# Fitting a Helical Minibinder to a Thermonuclease Family Protein

The surface covered by this 93-residue minibinder lies on a thermonuclease family protein from an uncultured Ruegeria species. It is built mainly from two helices and a neighbouring loop, where a tryptophan and several leucines and isoleucines sit among acidic side chains.

Target sequence: MKVPYIYRAHVTEIYDADTITVTVDQGFHGSLEELKIRLFGINAPEVRGPERPEGLISRDWLREQILGKDIIMQTFKAGRGKGKYGRWLANIYRSEGDEISLNDEMINLGLAKAADY

Starting binder sequence: SKKEKKKKKLYKEFLKEFKELNKKFSKKAPKEYQEAIREMNKEVLRAVYDSKSKKAKKEAIKALKYLIKNGPKNVKELAKAAKKLLKKYLKKQ

The two are predicted to dock like this:
Amino acid sequence: MKVPYIYRAHVTEIYDADTITVTVDQGFHGSLEELKIRLFGINAPEVRGPERPEGLISRDWLREQILGKDIIMQTFKAGRGKGKYGRWLANIYRSEGDEISLNDEMINLGLAKAADY
Amino acid sequence: SKKEKKKKKLYKEFLKEFKELNKKFSKKAPKEYQEAIREMNKEVLRAVYDSKSKKAKKEAIKALKYLIKNGPKNVKELAKAAKKLLKKYLKKQ
Repeated sequence: MKVPYIYRAHVTEIYDADTITVTVDQGFHGSLEELKIRLFGINAPEVRGPERPEGLISRDWLREQILGKDIIMQTFKAGRGKGKYGRWLANIYRSEGDEISLNDEMINLGLAKAADY
Repeated sequence: SKKEKKKKKLYKEFLKEFKELNKKFSKKAPKEYQEAIREMNKEVLRAVYDSKSKKAKKEAIKALKYLIKNGPKNVKELAKAAKKLLKKYLKKQ
């Protein structure tokens, strides 16, 4: 049984509905960093170009849910090389014990589509 | 502006109720209705977000009517509740 990597994080920026920036609180201050996070398994409409009206709806929804708040992130260490040249992938949750990720919630609400890894 | 603050507050209240509604009903939906539920959710969200758009309202009602007519019991209940919620928040705006 593989145990996922779980982090408490503070959301500092939401660029669009599948890209956020967090500060990870790993205990006494020495572990804080701003991380760019790609939400695993989903694609949100772009916030620029012809998709902008849909993208803003999705982004503003996510901002209302978590901007400036603490969340739970479940990350994946698979594909370690991507961490060097890409963003970290995560499922995000409002709190411990939630069964449905915000990633999946956005799919269920039509705010994002399921995507390939 | 005072009008924009009221609109944002109402949208935030709608989102809270809409989340609870979907949590209650959508988990048990048969696979063949999941796409239609996602489309309904998107159109309802759009209609409340852009409450002045008659087109957005029309598309939301169309998606709701489809599921009310064709869905199994729990999908019909979701769509009926979503329609009621849509009417509530369009009336307040």

Every structure and outcome below is a computed prediction, untested by experiment. Each round edits the best design so far, called the incumbent, and is judged against it. The first incumbent is the starting binder, which cannot be placed reliably on the target.

## Round 1: L15A+L45A

Put simply, L15A+L45A is predicted to make this binder stick less tightly. The edits trim a leucine from each of binder helices 1 and 2, removing nonpolar surface. Neither design docks reliably, so contacts cannot explain the loss. The starting binder stays.

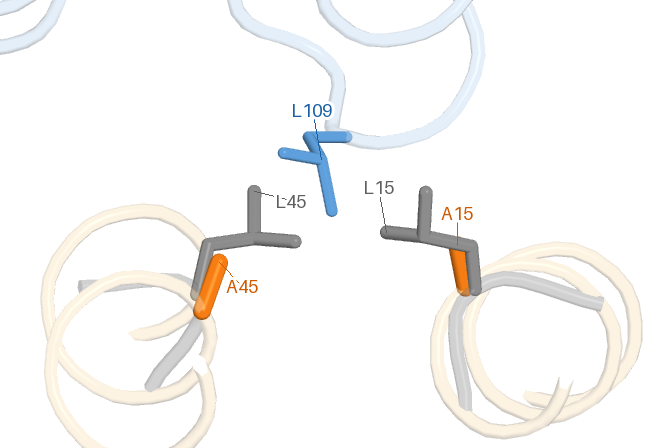
L15A and L45A near target Leu109, with the old binder laid onto the new pose, old side chains gray, new ones orange and target residues blue. Each close-up shows one of several predicted models, with close polar atoms joined by dashes; some don't hold up in repeat predictions, and the text doesn't count them.

## Round 2: N74Y

N74Y is a probable improvement, and a large one. The binder now adopts a defined position on the target, yet its Tyr74, in helix 4, makes no lasting contact there. The effect may be indirect, perhaps through the binder's own fold. This variant becomes the incumbent.

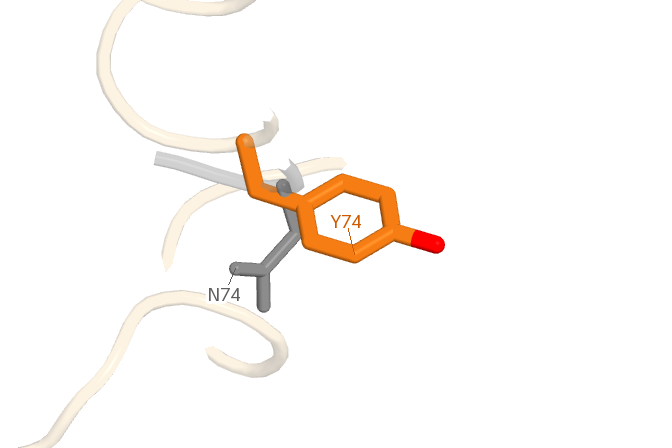
N74Y, with no target residue near enough to draw.

## Round 3: R38Q+K42R

The R38Q+K42R pair boosts predicted affinity. In binder helix 2, Gln38 lies against target Ile107 and Asn108, and Arg42 against target Gly110, just as their predecessors did. Elsewhere, binder Lys19 gains a contact with target Glu105. Neutral glutamine may suit its uncharged neighbours better than arginine, but the two effects cannot be separated. Both edits are carried forward.

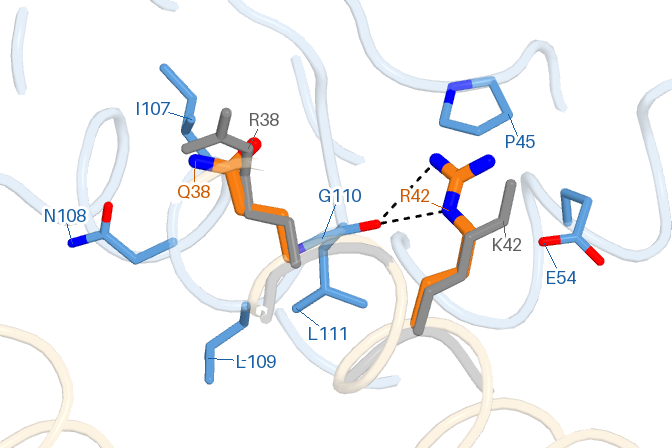
R38Q and K42R with target residues including Glu54, Ile107, Asn108 and Gly110.

## Round 4: K8Q+Q38H

K8Q+Q38H is expected to make the binder stick far less tightly. Binder Lys8, in helix 1, forms a salt bridge with target Glu64 that glutamine cannot supply, while histidine brings a rigid ring to the spot beside target Ile107 and Asn108. Either change could explain why the variant has no dependable placement. The incumbent stands.

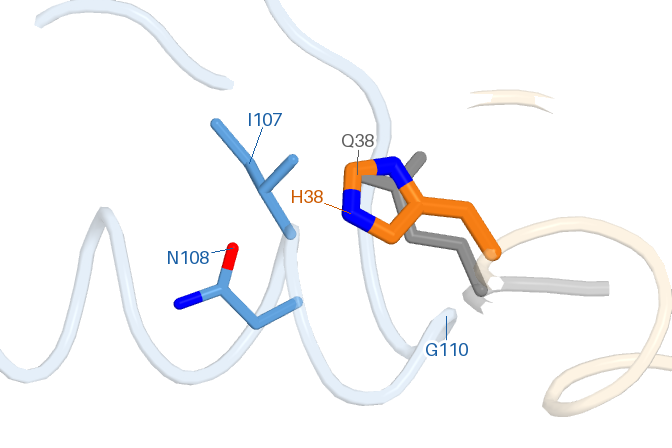
Q38H beside target Ile107, Asn108 and Gly110.

## Round 5: L15M

For L15M, the forecast is a severe impairment. Binder Leu15, in helix 1, rests against target Trp61 and Glu64; with methionine, the docking becomes uncertain. Since both side chains are nonpolar, this lone edit suggests that shape matters, with branched leucine fitting the tryptophan better than a longer, more flexible chain. Leucine is retained.

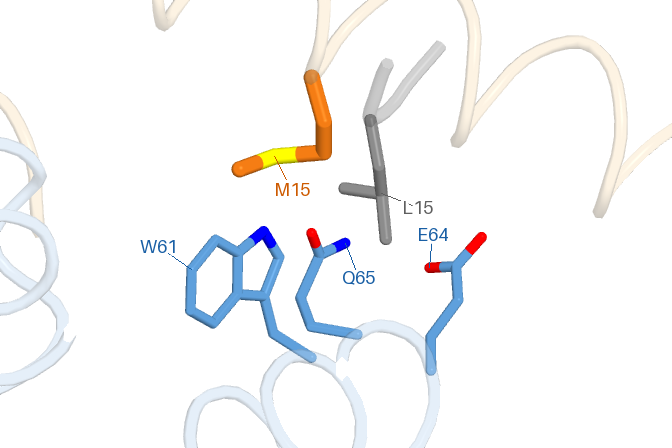
L15M beside target Trp61, Glu64 and Gln65.

## Round 6: Q34K+Y89S

The Q34K+Y89S pair badly compromises modelled affinity. Neither binder Gln34 in helix 2 nor Tyr89 in helix 4 touches the target consistently, so contacts do not explain why the complex loses definition. Removing a large aromatic ring may disturb the binder's fold. Both edits are dropped.

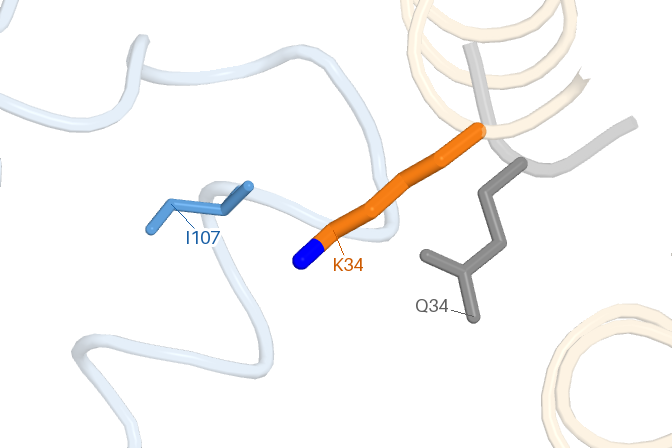
Q34K near target Ile107.

## Round 7: L15I+Y49F

Put simply, L15I+Y49F gives a much looser predicted grip. Binder Tyr49, in helix 2, lies against target Leu56, Ile57 and Asp60 and hydrogen bonds to the aspartate. Phenylalanine lacks the necessary hydroxyl, while isoleucine reshapes the side chain facing target Trp61. Either may cost the variant its reliable placement, and the incumbent stays.

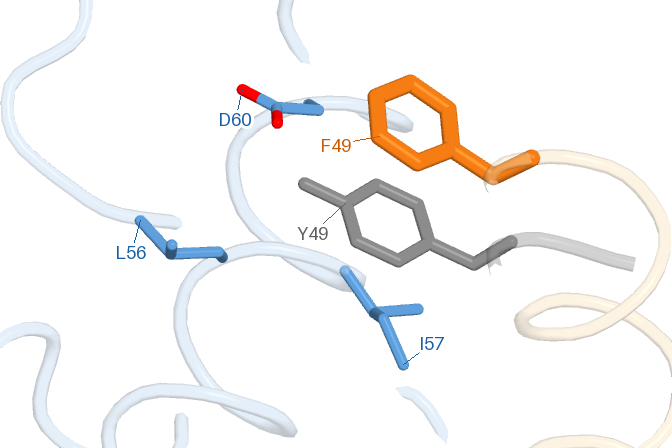
Y49F beside target Leu56, Ile57 and Asp60.

## Round 8: E20K+V48A

E20K+V48A is a probable impairment, and a large one. Binder positions 20 and 48, in helices 1 and 2, make no persistent target contact before or after. Nevertheless, binder Lys8 loses its salt bridge to target Glu64, and binder Tyr49 parts from target Leu56. The edits may alter how the helices sit together. Neither is kept.

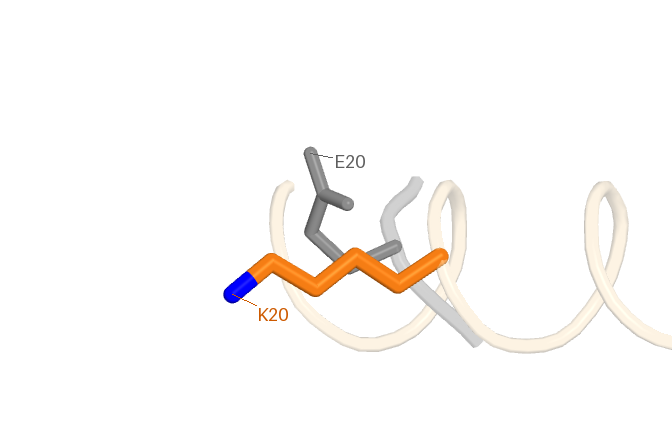
E20K, with no target residue within drawing distance.

## Round 9: Q38N+N41F

The Q38N+N41F pair sharply lowers computed affinity. Binder Asn41, in helix 2, hydrogen bonds to the backbone of target Asn108 and touches target Leu109. Phenylalanine is bulkier and cannot make that bond, while asparagine shortens the reach of binder position 38. No trustworthy arrangement emerges, and the incumbent holds.

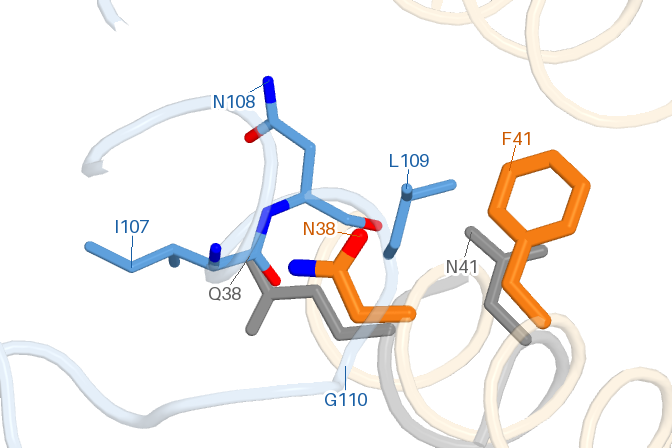
Q38N and N41F near target Ile107 through Gly110, with the variant laid onto the earlier design's pose.

## Round 10: K19E+Q38V

K19E+Q38V is predicted to make the binder hold on far more weakly. Binder Lys19, in helix 1, touches target Glu105 but lies near the positive target Arg94. Reversing its charge may just trade one repulsion for another. Valine at binder position 38 also removes an amide and is less suited to a helix. The variant docks unreliably and is set aside.

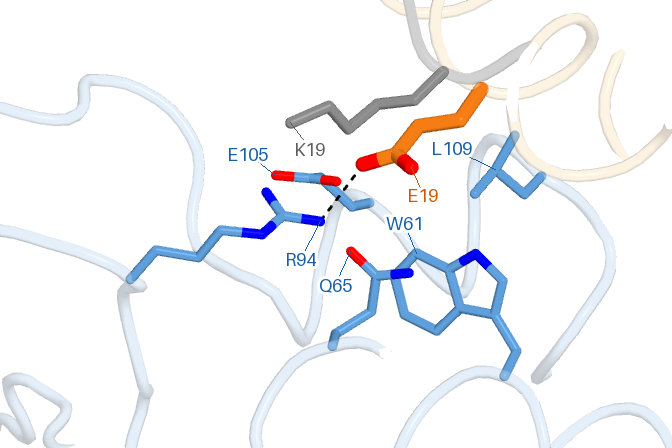
K19E among target Trp61, Gln65, Arg94, Glu105 and Leu109.

## Round 11: L45V+R46N

The predicted verdict on L45V+R46N is a major impairment. In binder helix 2, Leu45 meets target Leu111, while Arg46 lies along target Ile57 and forms a salt bridge with target Glu54. Both replacements are shorter and the positive charge is gone, which plausibly explains why no clear docking remains. The incumbent is unchanged.

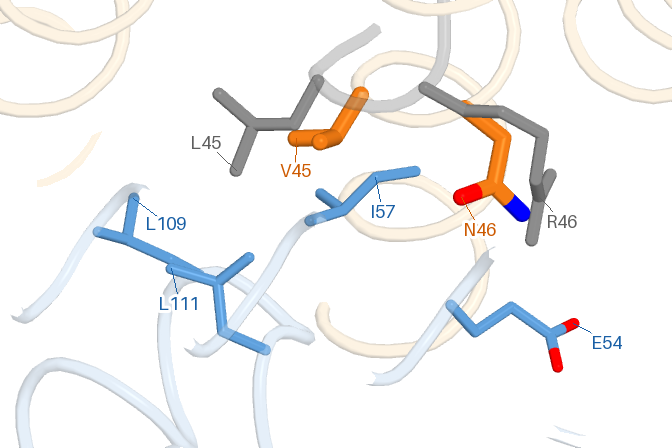
L45V and R46N with target Glu54, Ile57, Leu109 and Leu111.

## Round 12: F18V+Q38H

The F18V+Q38H pair greatly compromises expected affinity. Binder Phe18, in helix 1, presses against target Leu109, and valine offers much less surface to bury. The complex becomes uncertain, as it did with His38 in round 4, but histidine is never tested alone and cannot take sole blame. Both edits are discarded.

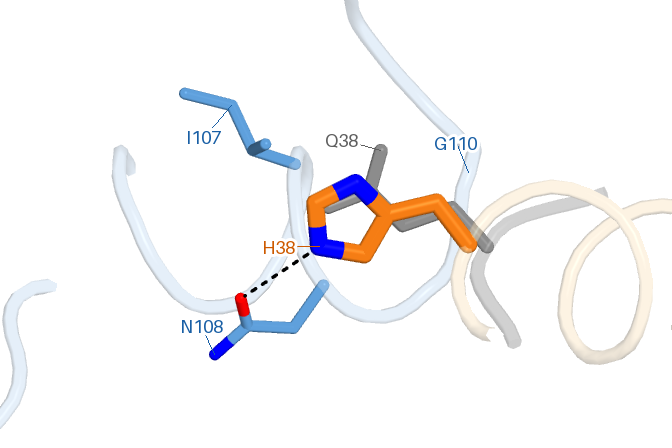
Q38H with target Ile107, Asn108 and Gly110.

## Round 13: K19V+S26M

Put simply, K19V+S26M is predicted to make this binder stick more tightly. In binder helix 1, Val19 trades the lysine's contact with target Glu105 for one with target Trp61 and removes a positive charge near target Arg94. Binder Met26 reaches target Asn108, where serine made no regular contact.

Elsewhere, binder Leu45 gains target Leu109, and binder Lys23 forms a salt bridge with target Glu105, though it also nears Arg94. Binder Lys12 loses its salt bridge to target Glu64. The added packing seems to outweigh these costs, although neither edit can be credited alone. Both enter the incumbent.

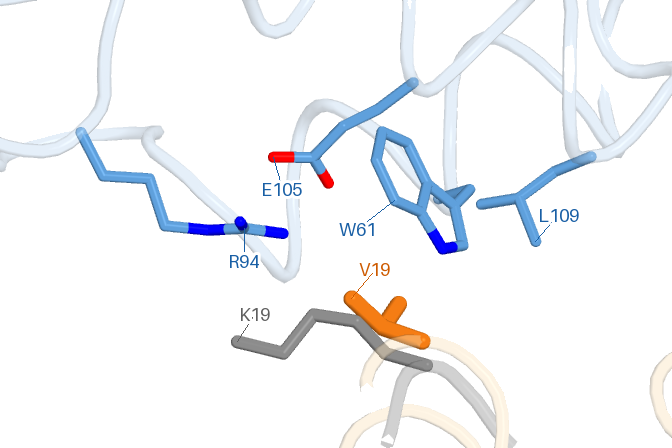
K19V among target Trp61, Arg94, Glu105 and Leu109.

## Round 14: F18E+K23V

F18E+K23V is a probable impairment of considerable size. Binder Glu18 still meets target Leu109, but sets a charge against a nonpolar side chain, and binder Val23 gives up the salt bridge to target Glu105.

The binder shifts: its Val19 moves from target Trp61 to Leu109, its Leu15 leaves target Glu64, and its Asn22 leaves target Leu109. New contacts from binder Tyr11 to target Ile57 and from binder Lys12, by a salt bridge, to target Glu64 apparently fail to compensate. The incumbent stays.

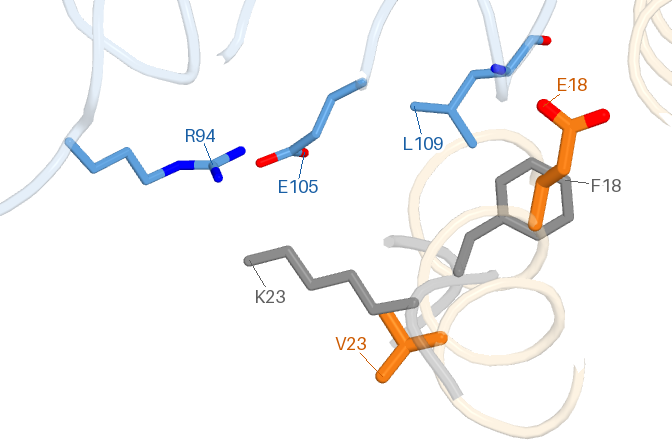
F18E and K23V with target Arg94, Glu105 and Leu109.

## Round 15: N41W+R42K

The N41W+R42K pair severely reduces predicted affinity. In the incumbent, binder Arg42 forms a salt bridge with target Glu54 and hydrogen bonds to the backbone of target Gly110. Lysine keeps the charge but may not serve both partners, and bulky tryptophan is unlikely to preserve binder Asn41's bond to the target backbone. The variant finds no settled position and is dropped.

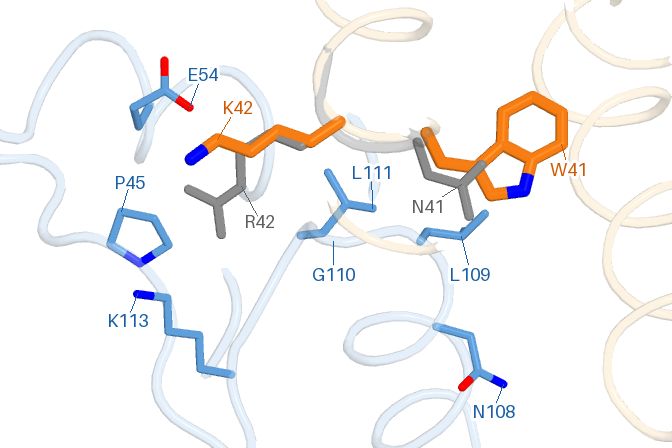
N41W and R42K near target Glu54 and Asn108 through Leu111, with the variant laid onto the earlier design's pose.

## Round 16: F18L+L45F

F18L+L45F makes the modelled binder stick much less tightly. Binder Leu18 only grazes target Leu109, while binder Phe45 keeps target Leu109 and Leu111 and adds Trp61. Binder Lys12 also regains its salt bridge to target Glu64, and binder Arg46 adds packing against target Glu54. These gains leave the loss only partly explained; perhaps the ring fits better at position 18 than at 45. The incumbent remains.

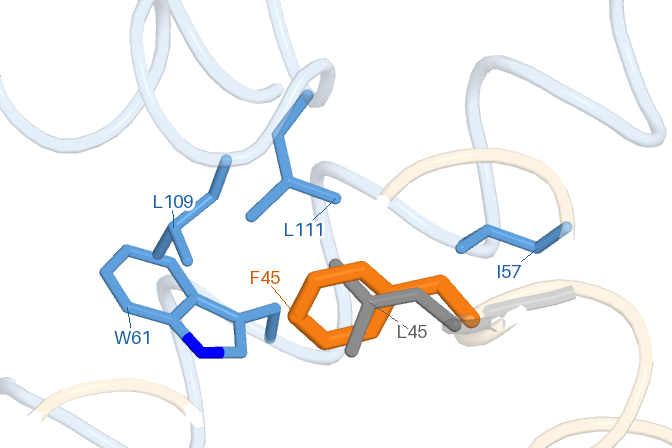
L45F among target Ile57, Trp61, Leu109 and Leu111.

## Round 17: R46A+Y49E

For R46A+Y49E, the prediction is a large impairment. Alanine cannot form binder Arg46's salt bridge to target Glu54, and glutamate replaces binder Tyr49 with a negative charge beside target Asp60. Lost packing and repulsion probably both contribute to the uncertain docking. Neither edit is kept.

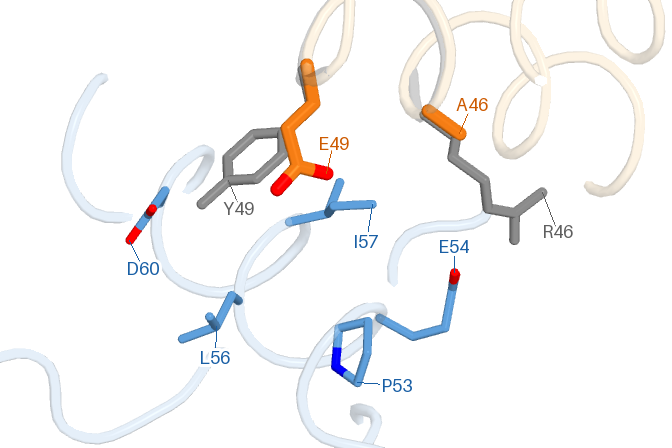
R46A and Y49E near target Glu54, Leu56, Ile57 and Asp60, with the variant laid onto the earlier design's pose.

## What the target wants from a binder

The best design overall comes from round 13. It carries K19V+S26M+R38Q+K42R+N74Y and is predicted to bind far better than the starting binder, through a confidently modelled interface.

Final binder sequence: SKKEKKKKKLYKEFLKEFVELNKKFMKKAPKEYQEAIQEMNREVLRAVYDSKSKKAKKEAIKALKYLIKNGPKYVKELAKAAKKLLKKYLKKQ

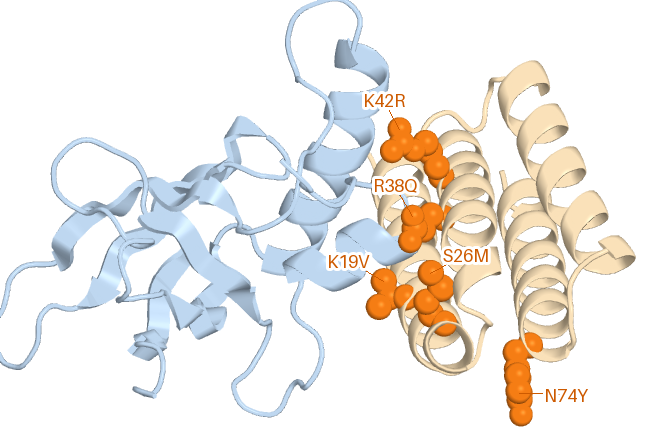
The final complex, with the target pale blue, the binder pale orange and side chains that differ from the start as orange spheres.

The predictions favor a nonpolar centre carried by binder helices 1 and 2, with Leu15 and Val19 on target Trp61, Phe18 on target Leu109, and Leu45 on target Leu109 and Leu111. Binder Asn22, Met26 and Gln38 extend the packing over target Ile107 through Leu109.

Around this centre, they favor positive side chains facing the target's acids: binder Lys8 with Glu64, Lys23 with Glu105, and Arg42 and Arg46 with Glu54. They also favor hydrogen bonds from binder Asn41 and Arg42 to the target backbone and from binder Tyr49 to target Asp60, along with Tyr74 away from the interface.

They disfavor reshaping the central side chains, burying a charge among them, removing the polar anchors, or pointing acids at the target's acids. Only Leu15 and Tyr74 are supported by single edits, so the other preferences are less certain. Even binder positions that never touch the target should not be assumed free to change.